The target was an IPT/TIG domain-containing protein from an unclassified Streptomyces: MPASHPAGDARDTPCSHGTRTTHGPTHHYTYLAVPAVSSLNPSSGPALGGTAVTLTGSGLTYADEVRFGSVPVPFTAVSDTQIIAVAPAGVPGTVTVVVRTPAGTASGIPYQYVT

The starting design was a helical minibinder of 65 residues: SSFKEKLEEVIRRADEAGSKEELVELYAKIMGPYNSKGFVEYFRSMPSKEDVIEQLKSMLKALDS

Backbone model:
């Protein structure tokens, strides 16, 4: 529902949401907010990879890519607030974990590869 | 049923698979749409059925946290 635009529904951006306008979808862009990840559990694991990591956040239902650093990983969205992913092999140190959906890309959150 | 219930079913039925390849097929069948996003390829890259089973169990444990 939420009425994030109390006046004038000027949804004229051509997007993929399907709409009453020729310029794009009219779905409420407030409901299509950029996804966010608030925590990783665990937030570290072996550089050899294989750790199952729970990403907790919001807007995750339609995630289409999860990366640890530059490496795309197997994952599934369990709910709008939870993704399970498997950390790949990586370079010791800290990488940024990123989630992409059609609505945008979540700000990165650190994951530490340990030896 | 939910992702968790389907994952539990795969783990419970893993003994029906006589090989890693059979287990991956069972996973794909049970998980259905949840099978997207690289898991089948990932499991096929693993050394053994037992490694896949351990990975499945670790994923289930991660859901409980």
């Amino acid at each position: 529902m939420p009425a994030s635009h109390p006046a004038g529904d000027a949804r004229d951006t051509p997007c993929s949401h399907g709409t009453r306008t020729t310029h794009g979808p009219t779905h409420h862009y407030t409901y299509l907010a950029v996804p966010a990840v608030s925590s990783l559990n665990p937030s570290s694991g072996p550089a050899l990879g294989g750790t199952a990591v729970t990403l907790t956040g919001s807007g995750l239902t339609y995630a289409d890519e999860v990366r640890f650093g530059s490496v795309p990983v197997p994952f599934t969205a369990v709910s709008d607030t939870q993704i399970i992913a498997v950390a790949p092999a990586g370079v010791p140190g800290t990488v940024t974990v990123v989630v992409r959906t059609p609505a945008g890309t979540a700000s990165g959150i650190p994951y530490q590869y340990v030896t | 049923s939910s992702f968790k219930e389907k994952l539990e079913e795969v783990i419970r039925r893993a003994d029906e698979a006589g090989s890693k390849e059979e287990l991956v097929e069972l996973y794909a069948k049970i998980m259905g749409p949840y099978n997207s996003k690289g898991f089948v390829e990932y499991f096929r890259s693993m050394p053994s059925k037992e490694d896949v089973i351990e990975q499945l169990k670790s994923m289930l444990k991660a859901l409980d946290s």

The site was a largely uncharged surface of target strands, together with the loop residue Pro74. From the binder's third helix, Phe39 lay against target Pro74, Phe75 and Thr76, Tyr42 against Pro74 and Val86, and Lys37 made a backbone hydrogen bond with Phe75. From the fourth helix, Gln55, Met59, Ala62 and Leu63 together covered target Gly50, Ala52, Thr54, Val78, Ile84 and Val86. Phe3, on the first helix, reached target Thr76 and Val78.

All structures and binding outcomes here were estimated by computation, and none was measured. Each mutant was built from, and compared with, the best design up to that point, called the parent.

## Mutant 1: S65A

For the S65A mutant, the predicted strength of binding persisted. The binder's C-terminal Ser65 had only grazed target Asn41 and Thr54, and alanine kept a faint contact with Asn41. The serine hydroxyl apparently contributed little, and the parent was retained.

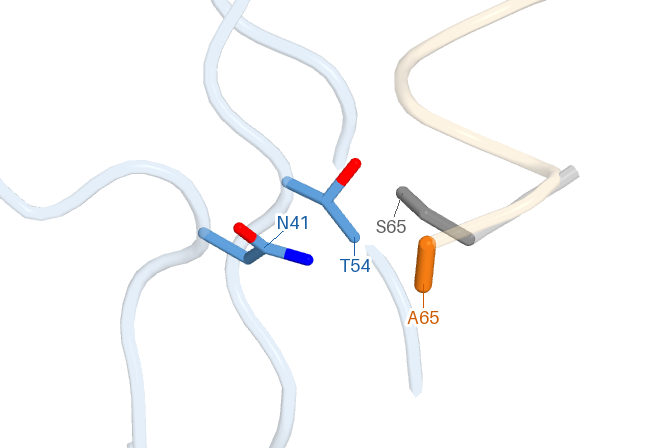
The S65A swap beside target Asn41 and Thr54, with the old side chain gray, the new one orange and target residues blue. Only one of the repeated predictions is pictured each time, with dashes for its possible hydrogen bonds; some don't hold up in repeat predictions, and the text doesn't count them.

## Mutant 2: F39A

The F39A swap sharply reduced predicted affinity for the target. Binder Phe39 had covered target Pro74, Phe75 and Thr76, whereas the alanine mutant could not be placed reliably on the target. A methyl group was probably too small to bury this patch, and the swap was discarded.

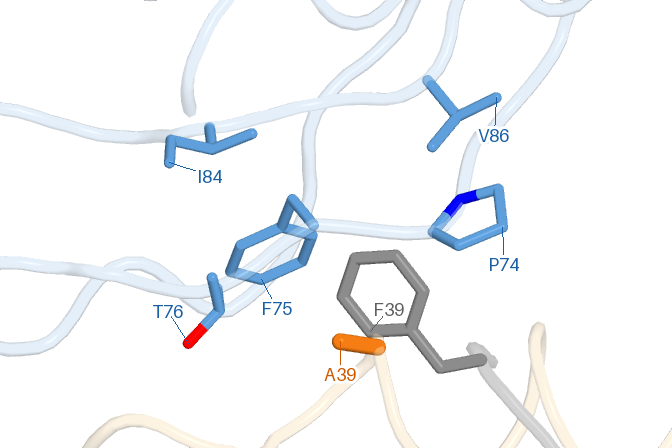
The F39A swap with target Pro74, Phe75, Thr76, Ile84 and Val86.

## Mutant 3: G38N

When G38N was introduced, the modelled complex was tighter. Binder Gly38 had merely brushed target Pro74. Asparagine rested against target Phe75 and hydrogen-bonded to its backbone, while binder Asn35 gained a backbone hydrogen bond to target Thr76. A short amide seemed well suited to the exposed main chain of this strand. The mutant became the parent.

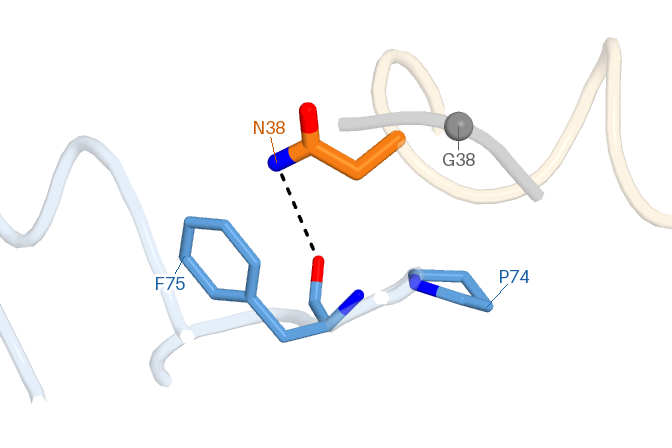
The G38N swap beside target Pro74 and Phe75.

## Mutant 4: F39M

The F39M mutant, set against the parent, was predicted to be a stronger binder. Methionine met target Pro74, Phe75 and Val86, just as phenylalanine did in this parent. Nearby, the bond from binder Asn35 gave way to hydrogen bonds from Tyr34 to target Thr76 and from Ser36 to the backbone of target Phe75. A flexible hydrophobic chain may have let the helix settle more comfortably. The swap was carried forward.

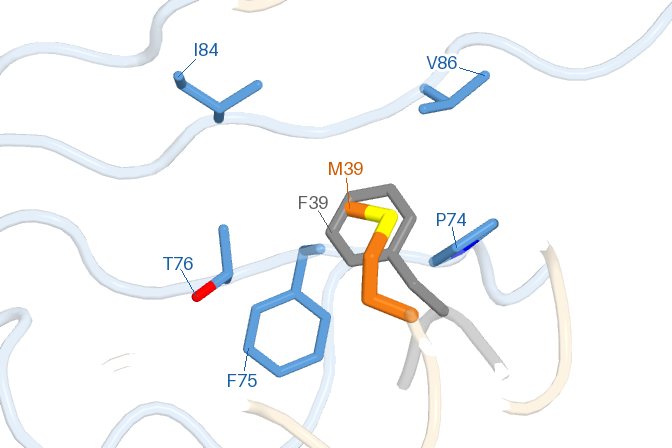
The F39M swap with target Pro74, Phe75, Thr76, Ile84 and Val86.

## Mutant 5: S58F/M59G

Engineered into the parent, S58F/M59G greatly loosened predicted binding. Binder Ser58 had skimmed target Ala52 and Met59 had leaned on Ile84, but the mutant yielded no trustworthy arrangement of the complex. Glycine removes a hydrophobic side chain and tends to destabilize helices, while phenylalanine may have crowded the interface. Their effects could not be separated, and both were dropped.

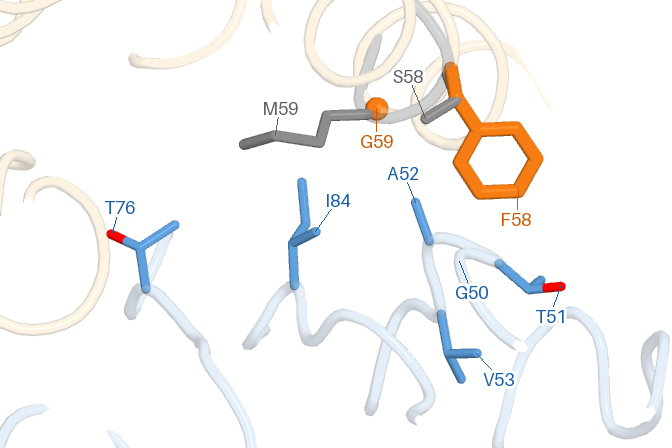
The S58F/M59G mutant laid onto the parent's pose, near target Gly50, Ala52, Thr76 and Ile84.

## Mutant 6: A62K

For the A62K mutant, the computed strength of binding shrank. Binder Ala62 had sat against target Ala52, its backbone hydrogen-bonded to Thr54. Lysine kept the Ala52 contact but exchanged that bond for one to the backbone of target Asn41, and binder Phe3 lost touch with target Ile84. A long, charged side chain probably fitted poorly where the helix ran so close to the target. Alanine stayed.

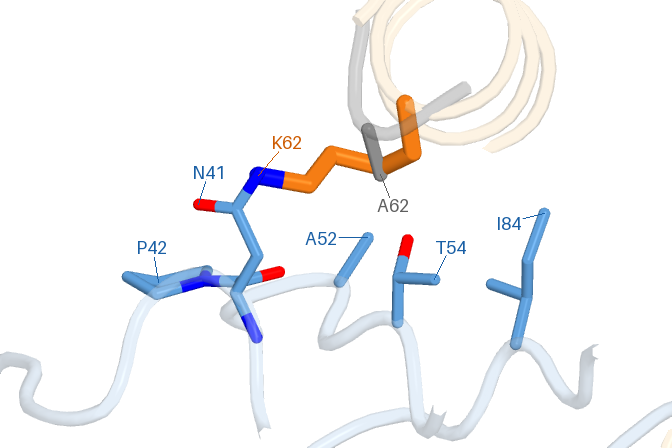
The A62K swap among target Asn41, Ala52, Thr54 and Ile84.

## Mutant 7: Y34W

The Y34W swap was about neutral with respect to predicted affinity. Binder Tyr34 had made a backbone hydrogen bond to target Thr76, whereas tryptophan lay against target Tyr62. Binder Asn35 and Met39 picked up contacts with Thr76, while Ser36 lost its bond to target Phe75 and Phe3 left target Ile84. Gains and losses appeared to cancel, and the parent stood.

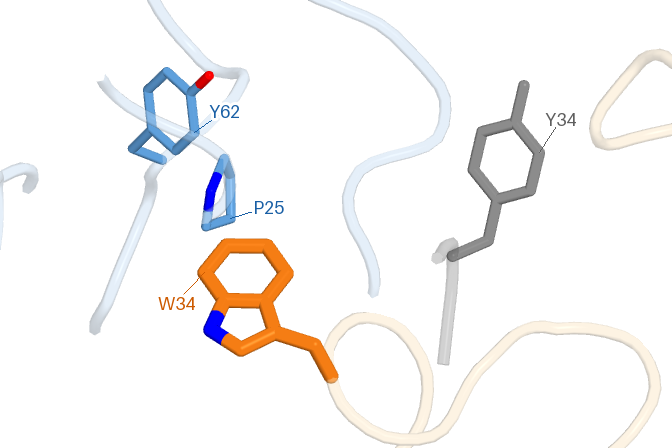
The Y34W swap with target Pro25 and Tyr62, the old binder laid onto the new pose.

## Mutant 8: Q55E

When Q55E was introduced, the predicted complex was weaker. Binder Gln55 had hydrogen-bonded to the backbone of target Gly50 and rested on Val86. Glutamate made only glancing contact with these residues and Ala52. Since the two side chains are nearly the same shape, the likely cost was a negative charge beside a nonpolar surface. The swap was not kept.

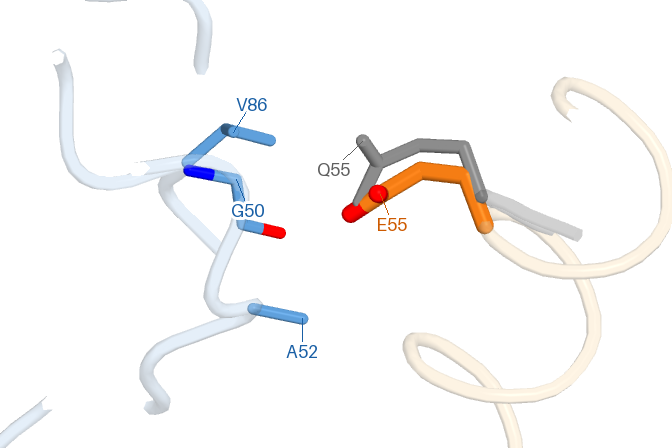
The Q55E swap near target Gly50, Ala52 and Val86.

## Mutant 9: M39Y

The M39Y mutant was expected to be a far weaker binder than the parent. Tyrosine still met target Pro74 and Phe75, but it gave up Val86 and hydrogen-bonded to the backbone of Ile84. Binder Tyr34 switched from target Thr76 to the backbone of Thr61, and Ser36 released target Phe75. Because phenylalanine had been workable here, the added hydroxyl was the likely burden, perhaps displacing the helix. Methionine remained.

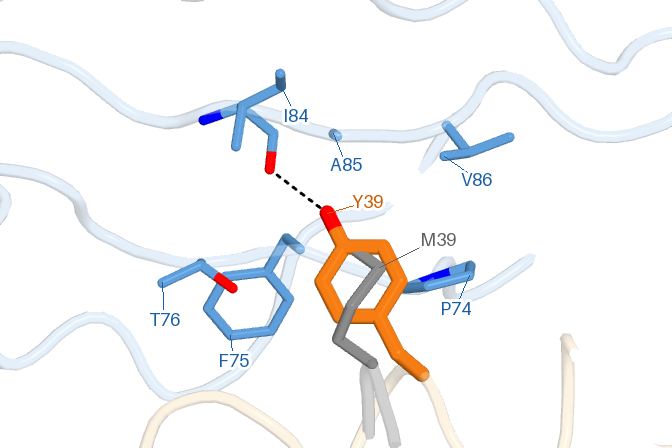
The M39Y swap with target Pro74, Phe75, Thr76, Ile84 and Val86.

## Mutant 10: Q55M/D64E

Built into the parent, Q55M/D64E tightened modelled binding. Binder Met55 stayed on target Val86 without glutamine's hydrogen bond to Gly50, and residue 64 had no lasting contact before or after. Binder Met39 gained target Thr76, while Phe3 left target Ile84 and the bonds from Tyr34 and Ser36 disappeared. A nonpolar chain plausibly suited Val86, and glutamate favors helices more than aspartate does, but neither swap was tested alone. Both passed into the new parent.

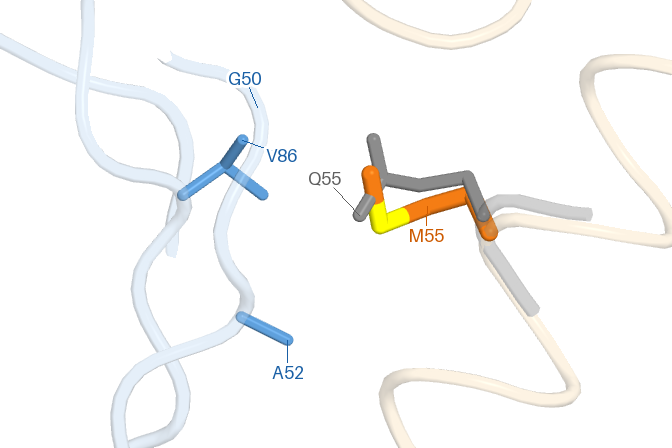
The Q55M swap near target Gly50, Ala52 and Val86.

## Mutant 11: S65Q

For the S65Q mutant, the expected strength of binding held steady. Like serine, glutamine only brushed target Asn41. Together with the earlier alanine mutant, this suggested that the binder's last residue was too peripheral to matter much. The parent was unchanged.

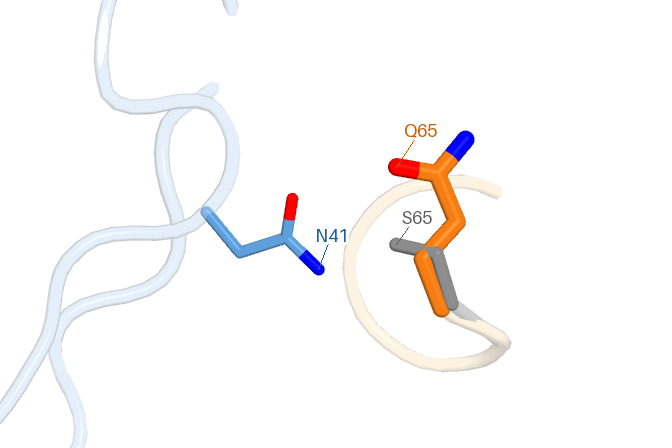
The S65Q swap beside target Asn41.

## Mutant 12: M59F

The M59F swap had little effect on computed affinity. Binder Met59 had contacted target Ile84, and phenylalanine spread onto Ala52 and Val86 as well. Binder Ala62, however, lost its contact with Ala52, so the ring may have redistributed the packing more than added to it. The swap was not adopted.

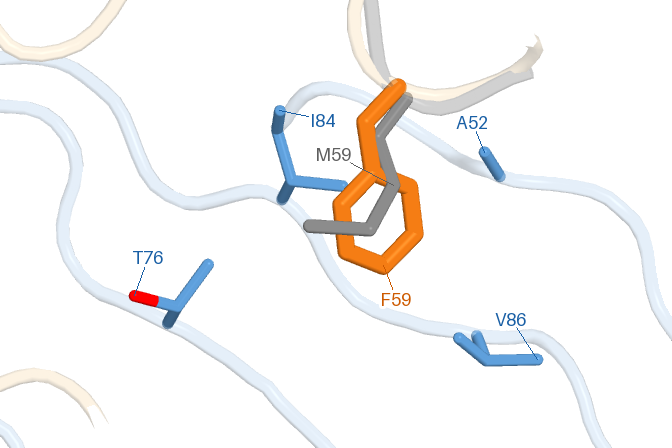
The M59F swap among target Ala52, Thr76, Ile84 and Val86.

## Mutant 13: I53L/A62V

When I53L/A62V was introduced, the modelled complex was about as tight as before. Binder residue 53 stayed clear of the interface. Val62 touched target Ala52 and Ile84 but lacked alanine's backbone bond to Thr54. Binder Phe3 regained target Ile84, and the bonds from Tyr34 and Ser36 returned. Position 62 seemed to accept a compact nonpolar group, though valine was not tested alone. Neither swap was kept.

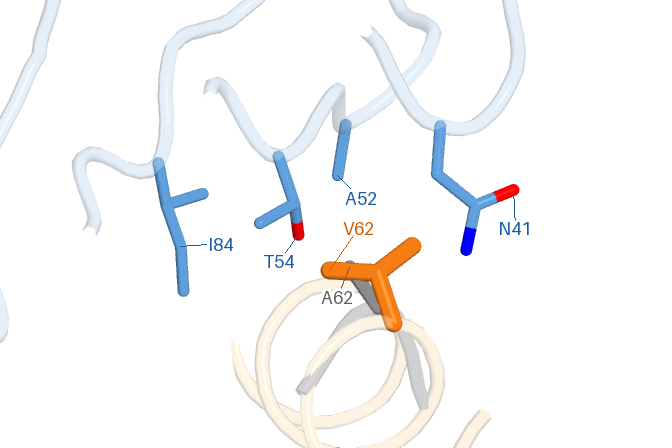
The A62V swap among target Asn41, Ala52, Thr54 and Ile84.

## Mutant 14: S58V

The S58V mutant, compared with the parent, was predicted to be a roughly equivalent binder. Valine, like serine, only skimmed target Ala52. Binder Asn35 gained a hydrogen bond to the backbone of target Ala77, while Ala62 lost its hold on target Ala52 and Thr54. The added hydrophobic bulk apparently found little to bury, and serine stayed.

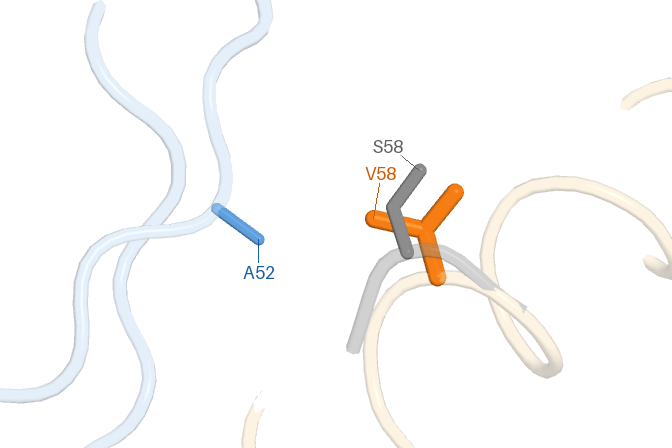
The S58V swap beside target Ala52.

## Mutant 15: M39I

Placed in the parent, M39I preserved predicted binding. Methionine had spanned target Pro74, Phe75 and Thr76, whereas isoleucine held only Phe75. New hydrogen bonds may have compensated, joining binder Tyr34 to the backbone of target Thr61 and the backbones of binder Asn38 and target Phe75. A branched hydrophobic residue was thus tolerated, but it was not carried forward.

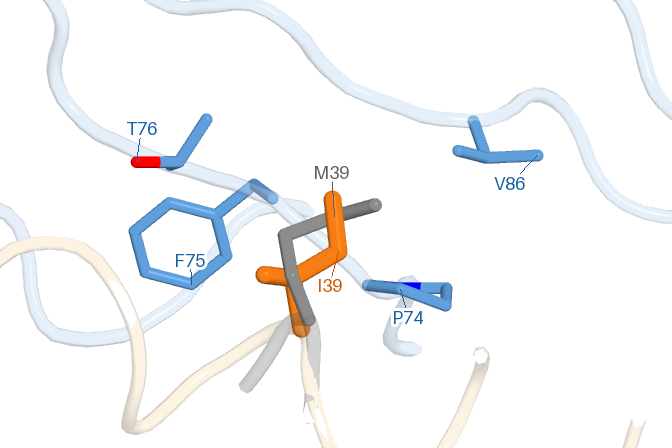
The M39I swap with target Pro74, Phe75, Thr76 and Val86.

## Mutant 16: Y42Q

For the Y42Q mutant, the computed strength of binding fell steeply. Binder Tyr42 had bridged target Pro74 and Val86, and glutamine reached only Pro74. Binder Phe3 recovered target Ile84 and the bonds from Tyr34 and Ser36 reappeared, but these did not offset the loss. The broad aromatic ring was probably needed to cover this nonpolar surface, and tyrosine was retained.

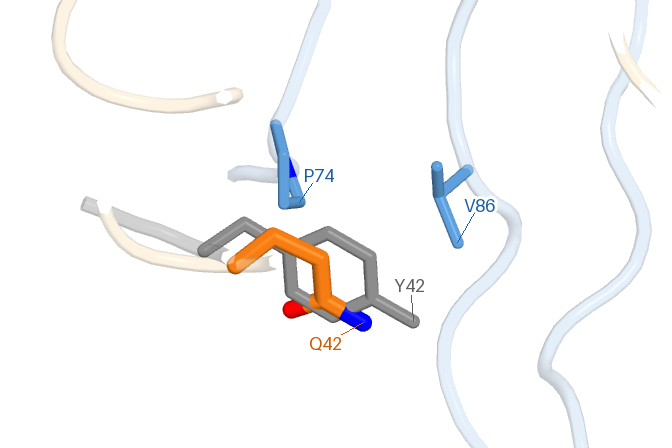
The Y42Q swap beside target Pro74 and Val86.

## The resulting design

The best design overall carried G38N/F39M/Q55M/D64E. Its interface was modelled with confidence, and it was predicted to bind far better than the starting design.

Its sequence was: SSFKEKLEEVIRRADEAGSKEELVELYAKIMGPYNSKNMVEYFRSMPSKEDVIEMLKSMLKALES

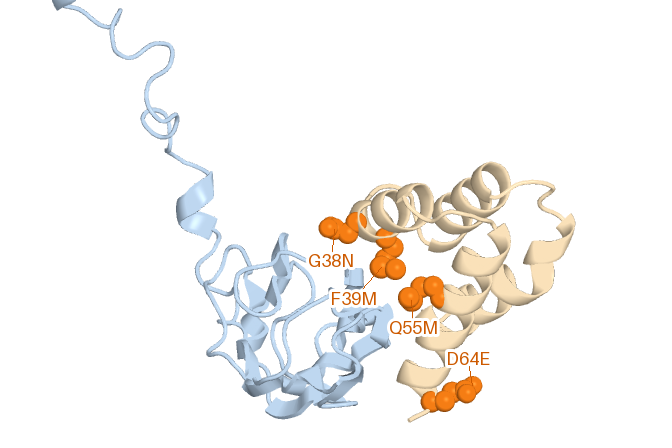
The whole final complex, with the target pale blue, the binder pale orange and the side chains that differ from the start as orange spheres.

The predictions favored hydrophobic coverage of target Pro74, Phe75, Ile84 and Val86, with binder positions 39 and 42 the most clearly sensitive. Position 39 called for a sizeable nonpolar side chain: methionine outdid phenylalanine and isoleucine matched methionine, whereas alanine and tyrosine fared very poorly. Position 42 favored its aromatic tyrosine over glutamine, and position 38 favored asparagine over glycine beside target Phe75.

On the fourth helix, the models favored an uncharged residue at 55, best of all methionine when accompanied by Glu64, along with methionine or phenylalanine at 59 and a small nonpolar residue at 62. Binder Phe3 and Leu63 completed the interface around target Val78 but were never varied. Positions 34 and 65 tolerated the swaps tried, as 58 did valine. The changes to avoid were shrinking the central hydrophobic side chains or making them polar, placing charge at 55 or 62, and combining Phe58 with Gly59. New hydrogen bonds did not by themselves ensure better predicted binding.